Design review of a minibinder against a putative RNA-directed DNA polymerase

The target was a putative RNA-directed DNA polymerase from the 50 kb inversion clade, possibly a single domain of it. Its sequence was: MSKFDIEKFDGKISFSIWRVQMRVVLIQSRLKKVLDGKSKKPTSMTDDQWDELDEKTLSSIQLCLSNEVLLEVANKETVAALWLKLETLYMT

The starting design was a helical minibinder of 85 residues: EDEDEELLIQFLEIMFELAMEEAEDDDDEELVVEVFLEILNNWDDLKDYVRKYKEKGPDNEEGLREFAEEYIESKLEEKKKKRRR

This is the structural model for those sequences.
Amino acid sequence: MSKFDIEKFDGKISFSIWRVQMRVVLIQSRLKKVLDGKSKKPTSMTDDQWDELDEKTLSSIQLCLSNEVLLEVANKETVAALWLKLETLYMT
Amino acid sequence: EDEDEELLIQFLEIMFELAMEEAEDDDDEELVVEVFLEILNNWDDLKDYVRKYKEKGPDNEEGLREFAEEYIESKLEEKKKKRRR
Repeated sequence: MSKFDIEKFDGKISFSIWRVQMRVVLIQSRLKKVLDGKSKKPTSMTDDQWDELDEKTLSSIQLCLSNEVLLEVANKETVAALWLKLETLYMT
Repeated sequence: EDEDEELLIQFLEIMFELAMEEAEDDDDEELVVEVFLEILNNWDDLKDYVRKYKEKGPDNEEGLREFAEEYIESKLEEKKKKRRR
């Protein structure tokens, strides 16, 4: 099984390509729902379980950001908020 | 070079948008993921297609989308055939 390494997004490479790569990885890990926010939480999952999943997913995405980009979104506490901010800042 | 890269990016964005718009369930989304992993790991194939577009395709937004759609639909169909039995 091949491993796909995501280049860190540094604000200089194409956000569009990085966005596709990140979404591909999250779909593979069955984490795409976290991008869409808590409205997509399965009824079988508790709020505490969702918060833990969101926290872990948030950390994973942050590791794929350069320090400069991370500073722009460091105050976002959920994946959905961070993702929306990235799209707002860099999606054209 | 830079112009080819811009077209490559545009193709990738259009193809992903179209594929995700057509995806109806988790199985469709998994198919899209598999196809795009192959595209990302085999850039030369997409680059060749973009060059053909530059040579033969209409120089307009609609033509670009039609060429991108043809590429991604072909890749999705190939993958679907491998899964059907």

The site centred on a helical stretch of the target bearing the hydrophobic residues I17, V20, V24 and I27 among the polar S16, Q21, R23 and Q28. Around it lay F4, S14, R30 and K32. All structures and outcomes here were computed predictions, untested by experiment. Each trial mutated the best binder so far, called the parent sequence.

Trial 1 made M20S in the binder's first helix, where the methionine lay against target I27 and K32. The variant ranked worse, and the model could not place it reliably. Serine was probably too short and polar to cover I27 and the hydrocarbon stem of the lysine.

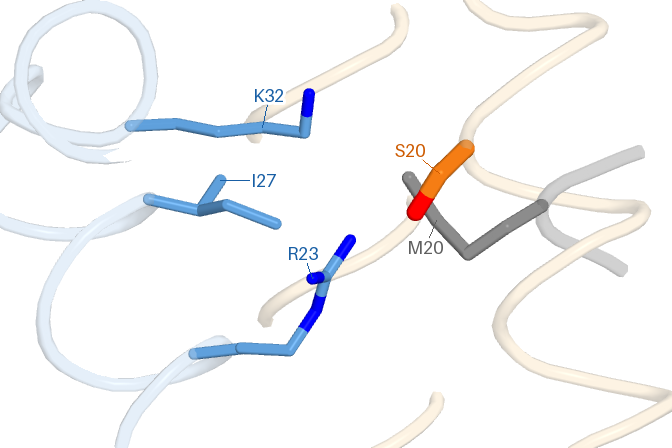
M20S near target R23, I27 and K32, with the old side chain in gray, the new one in orange and target residues in blue. Here and below, any dashes link polar atoms that lie close in one sampled model; the text goes by what most predictions agree on, which may be fewer bonds.

Trial 2 tested F16I, one turn earlier, replacing a ring that rested on target V20 and R23. Predicted affinity fell, and the binding pose became uncertain. Isoleucine is also hydrophobic, so the position seemed to need the reach or flat face of the ring as well.

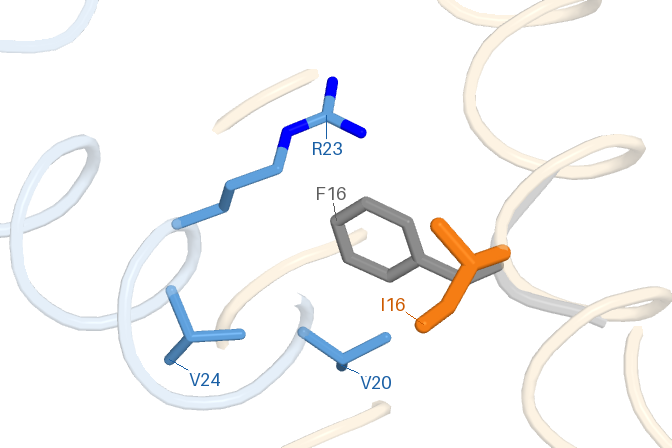
F16I overlaid on the parent's pose, with target V20, R23 and V24.

Trial 3 combined L37S and L40D in the second helix. Both leucines touched target F4, with L37 also meeting V24 and L40 meeting Q21. The pair was inferior by the score and yielded no dependable pose. Putting a hydroxyl and a charge against a hydrophobic patch was the likely cost, though their shares could not be separated.

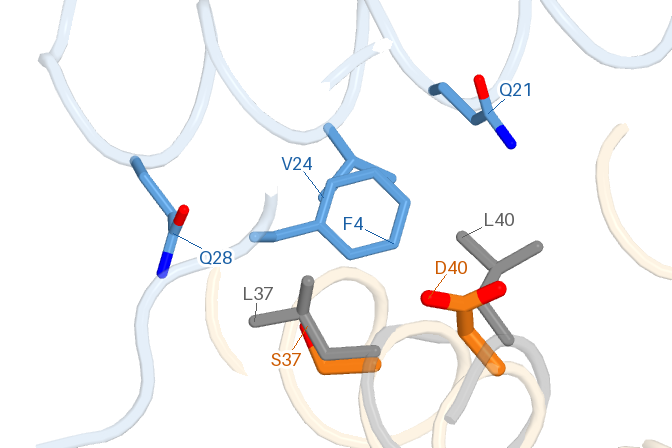
L37S and L40D overlaid on the parent's pose, with target F4, Q21, V24 and Q28.

Trial 4 paired I9G with L37F. The isoleucine had contacted target S14 and I17, and the leucine target F4 and V24. This design ranked far better and became the parent sequence. G9 only grazed the target, while F37 kept the leucine's partners and added Q28. Binder E13 gained a salt bridge to target R19, and both E13 and binder F36 settled against target V20. The larger ring may have filled its space better, or losing the isoleucine may have let the helices sit closer; neither mutation was tried alone.

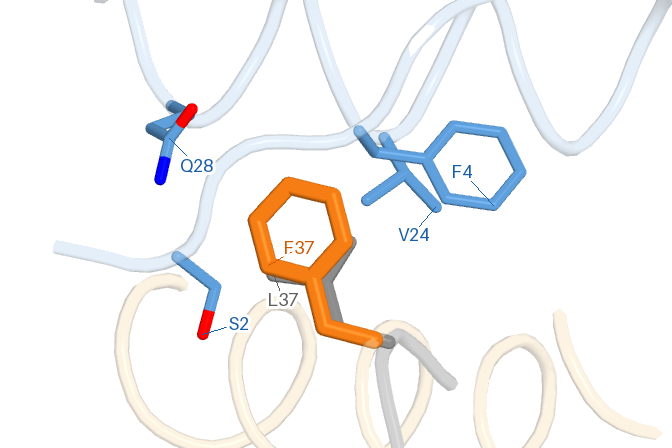
L37F with target S2, F4, V24 and Q28.

Trial 5 introduced E5P and E13L. E5 lay against target S14, while E13 hydrogen-bonded to target S16, touched V20 and paired with R19. Predicted affinity fell sharply. Both new residues made only glancing contact, and binder V33 lost target V24. Leucine could not replace the glutamate's polar bonds, and proline may have disturbed the helix, so either could have been responsible.

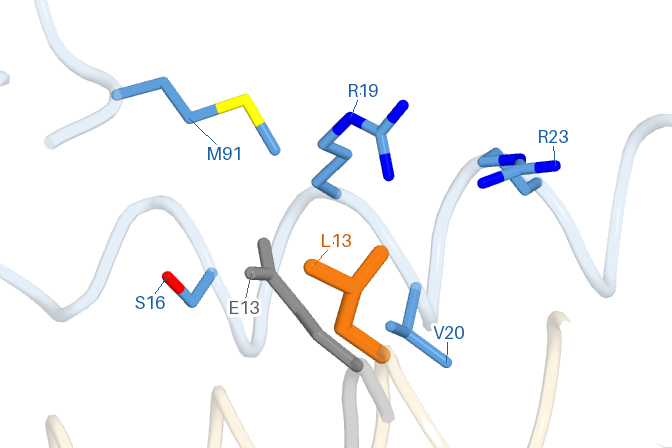
E13L with target S16, R19, V20, R23 and M91.

Trial 6 brought together E17P and F36L. The glutamate formed a salt bridge with target R23, and the phenylalanine covered target V20 and V24. By the model, the variant was far less likely to bind. P17 had no stable partner and L36 kept only V24. Binder E13 and F16 also lost target V20, and E13 its hydrogen bond to S16. A proline within the helix, a smaller side chain at 36, or both plausibly loosened the centre of the interface.

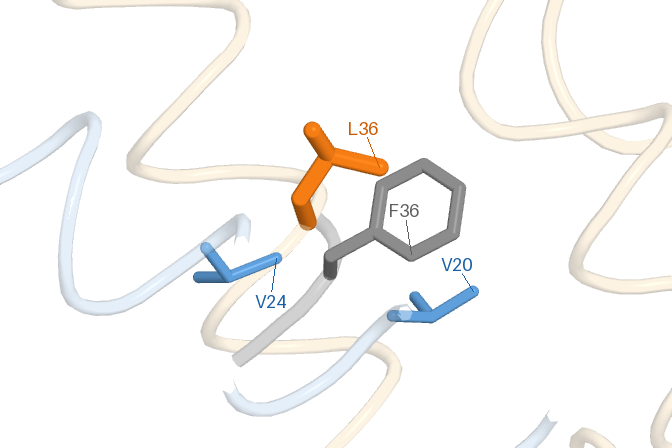
F36L with target V20 and V24.

In trial 7, L12H replaced a leucine that sat on target I17 and V20. The result was far inferior by the score. Histidine touched the same residues, so the contacts alone did not explain the drop. Burying its polar nitrogens against aliphatic side chains may have been the penalty.

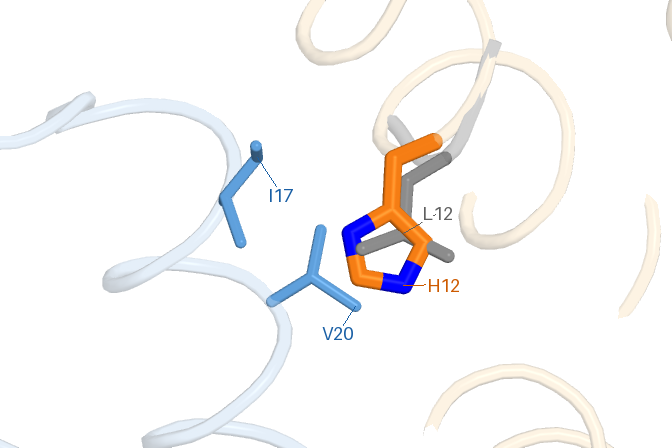
L12H with target I17 and V20.

Trial 8 made D26F, at an aspartate in the second helix that formed a salt bridge with target R30. The ranking was essentially unchanged, and the parent was kept. The ring found no lasting contact. Elsewhere contacts were traded, with binder E13, for example, losing its hydrogen bond to target S16 but pairing with R23. The R30 bridge appeared dispensable, as exposed ion pairs often are.

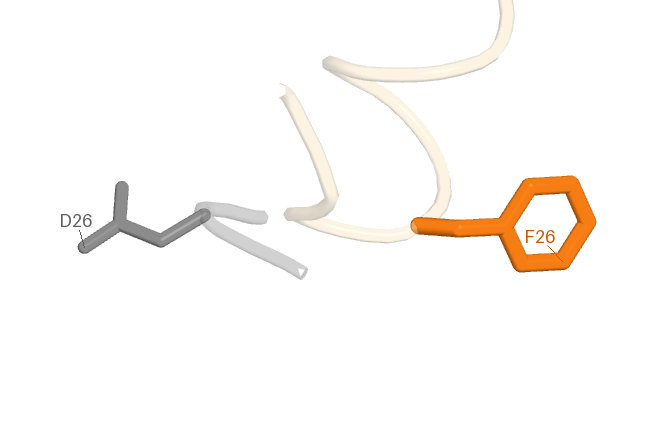
D26F with the parent overlaid on the variant's pose and no target residue near enough to draw.

Trial 9, V33A, shortened a valine that touched target V24, I27 and Q28. Predicted affinity held about level, and the mutation was not retained. Alanine kept only I27, and binder F16, M20 and F36 each lost some packing. New salt bridges from binder E29 and E30 to target K32 and R30, respectively, may have compensated.

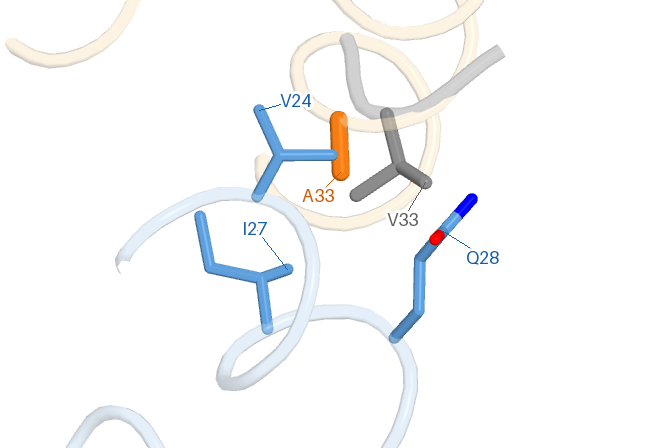
V33A with target V24, I27 and Q28.

Trial 10 applied F16G to a ring that now spanned target V20, R23, V24 and I27. The design ranked far worse, with no trustworthy placement on the target. Glycine removed the side chain and also tends to weaken helices. Together with F16I, this suggested that the large ring was an anchor.

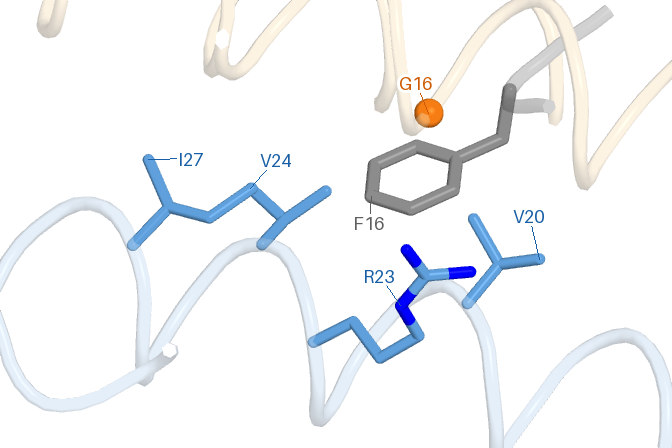
F16G with target V20, R23, V24 and I27.

Trial 11 changed the binder's N-terminal residue with E1F, where the glutamate had no persistent contact. The variant was neither superior nor inferior by the score and was set aside. Phenylalanine made no persistent contact either, presumably because this loop lay outside the interface.

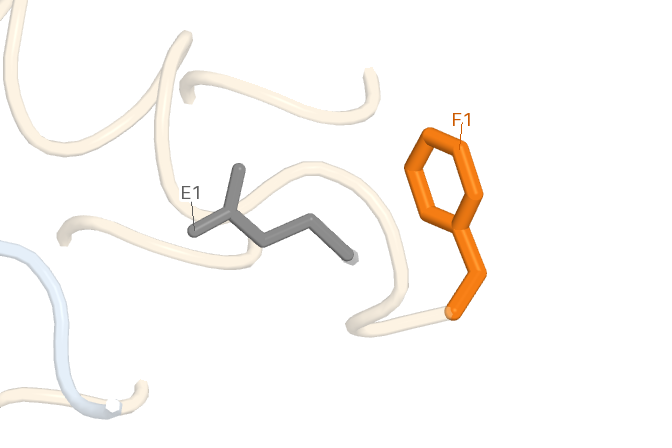
E1F with the parent overlaid on the variant's pose and no target residue near enough to draw.

Trial 12 tested E29D, at a glutamate that only brushed target I27 and K32. The model found it about as likely to bind as the parent, which stayed in place. Aspartate did lie against I27 and form a salt bridge with K32, but these contacts at the rim seemed to add little.

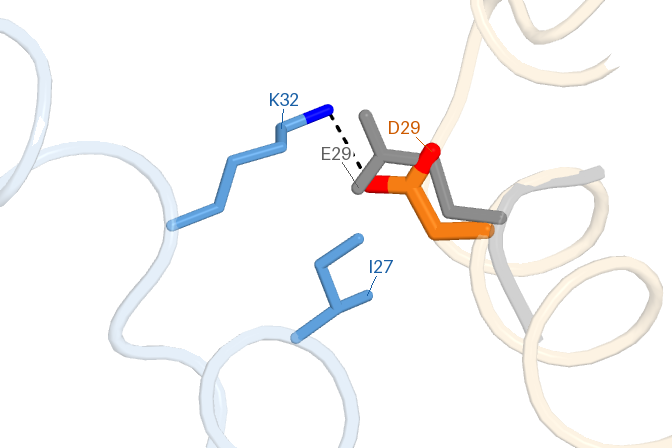
E29D with target I27 and K32.

Trial 13 made L40F, where the leucine contacted target F4 and Q21. Predicted affinity rose, and this became the parent sequence. F40 kept both partners and reached V24, while binder N41 gained a hydrogen bond to the backbone of target K3. The gain belonged to this single mutation, probably because the ring filled more of the space between target F4 and the helix.

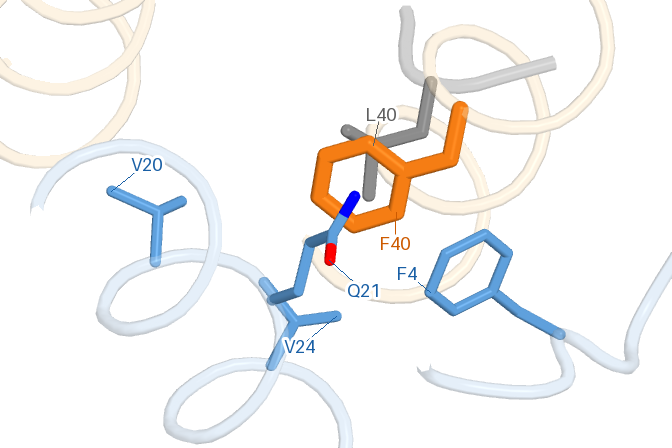
L40F with target F4, V20, Q21 and V24.

Trial 14, D27E, lengthened an acidic residue with no regular partner on the target. It ranked about the same and was not carried forward. Glutamate likewise stayed clear of the target, and a new salt bridge between binder E30 and target R30 brought no evident benefit.

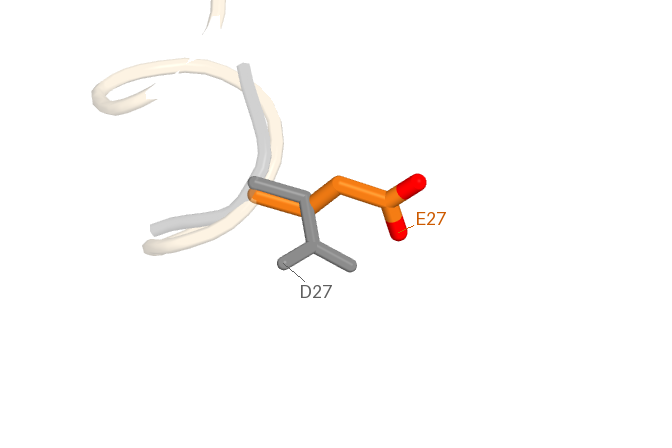
D27E, with no target residue near enough to draw.

Trial 15 combined E17D with F40L. In this parent E17 had no stable contact, while F40 touched target F4, Q21 and V24. The variant was less likely to bind, by the model. D17 formed a salt bridge with target R23, but L40 lost V24 and binder N41 lost its bond to the target K3 backbone. Since this undid the gains of trial 13, the return to leucine was the likelier cause, although E17D was never tested alone.

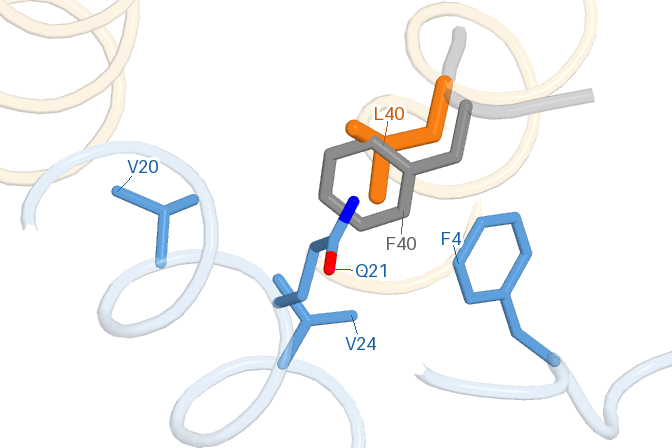
F40L with target F4, V20, Q21 and V24.

Trial 16 made D26E, at an aspartate that now rested against target R30. Predicted affinity hardly moved, and the parent stood. Glutamate only skimmed R30. As with D26F, the identity of this residue seemed to matter little.

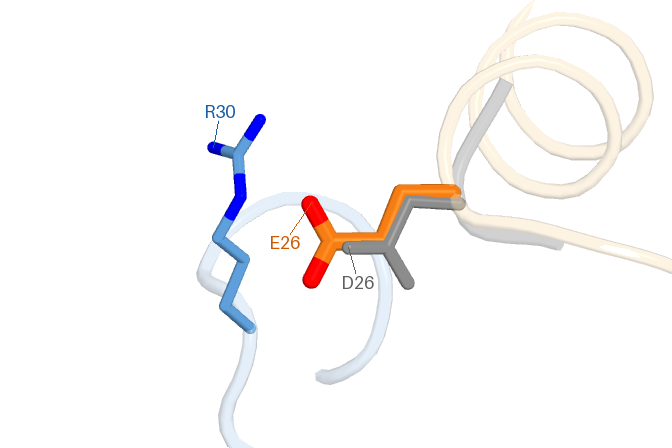
D26E with target R30.

The best design overall came from trial 13 and carried I9G, L37F and L40F. It ranked far better than the start, and its interface was predicted with confidence. Its sequence was: EDEDEELLGQFLEIMFELAMEEAEDDDDEELVVEVFFEIFNNWDDLKDYVRKYKEKGPDNEEGLREFAEEYIESKLEEKKKKRRR

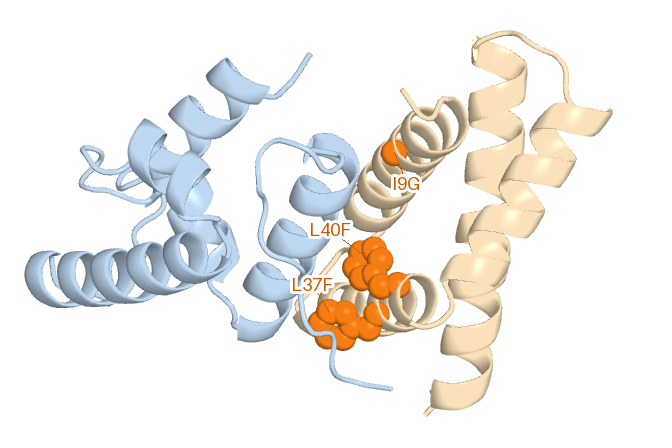
The final complex, with the target in pale blue, the binder in pale orange and side chains that differ from the start as orange spheres.

The predictions favored broad hydrophobic cover of target I17, V20, V24, I27 and F4. On the binder's first helix, that meant an aliphatic residue like L12 over target I17 and V20, a large ring at 16 across V20 to I27, and a long nonpolar residue like M20 by I27 and K32. On the second helix, they favored phenylalanine at 37 and 40 beside target F4 and V24, and at 36 over V20 and V24. The evidence was direct for 40, but came from paired mutations for 36 and 37, as it did for glycine at 9 and for keeping E13 to hydrogen-bond with target S16. Binder N41 at the target K3 backbone and W43 on target I17 also contributed contacts, but were never mutated.

The changes to avoid, by the model, were smaller or polar residues at binder positions 12, 16 and 20, polar ones at 37 and 40 together, and possibly proline in the first helix. Binder positions 1, 26, 27, 29 and 33 tolerated the substitutions tried, and added salt bridges to target R30 or K32 came with no predicted gain.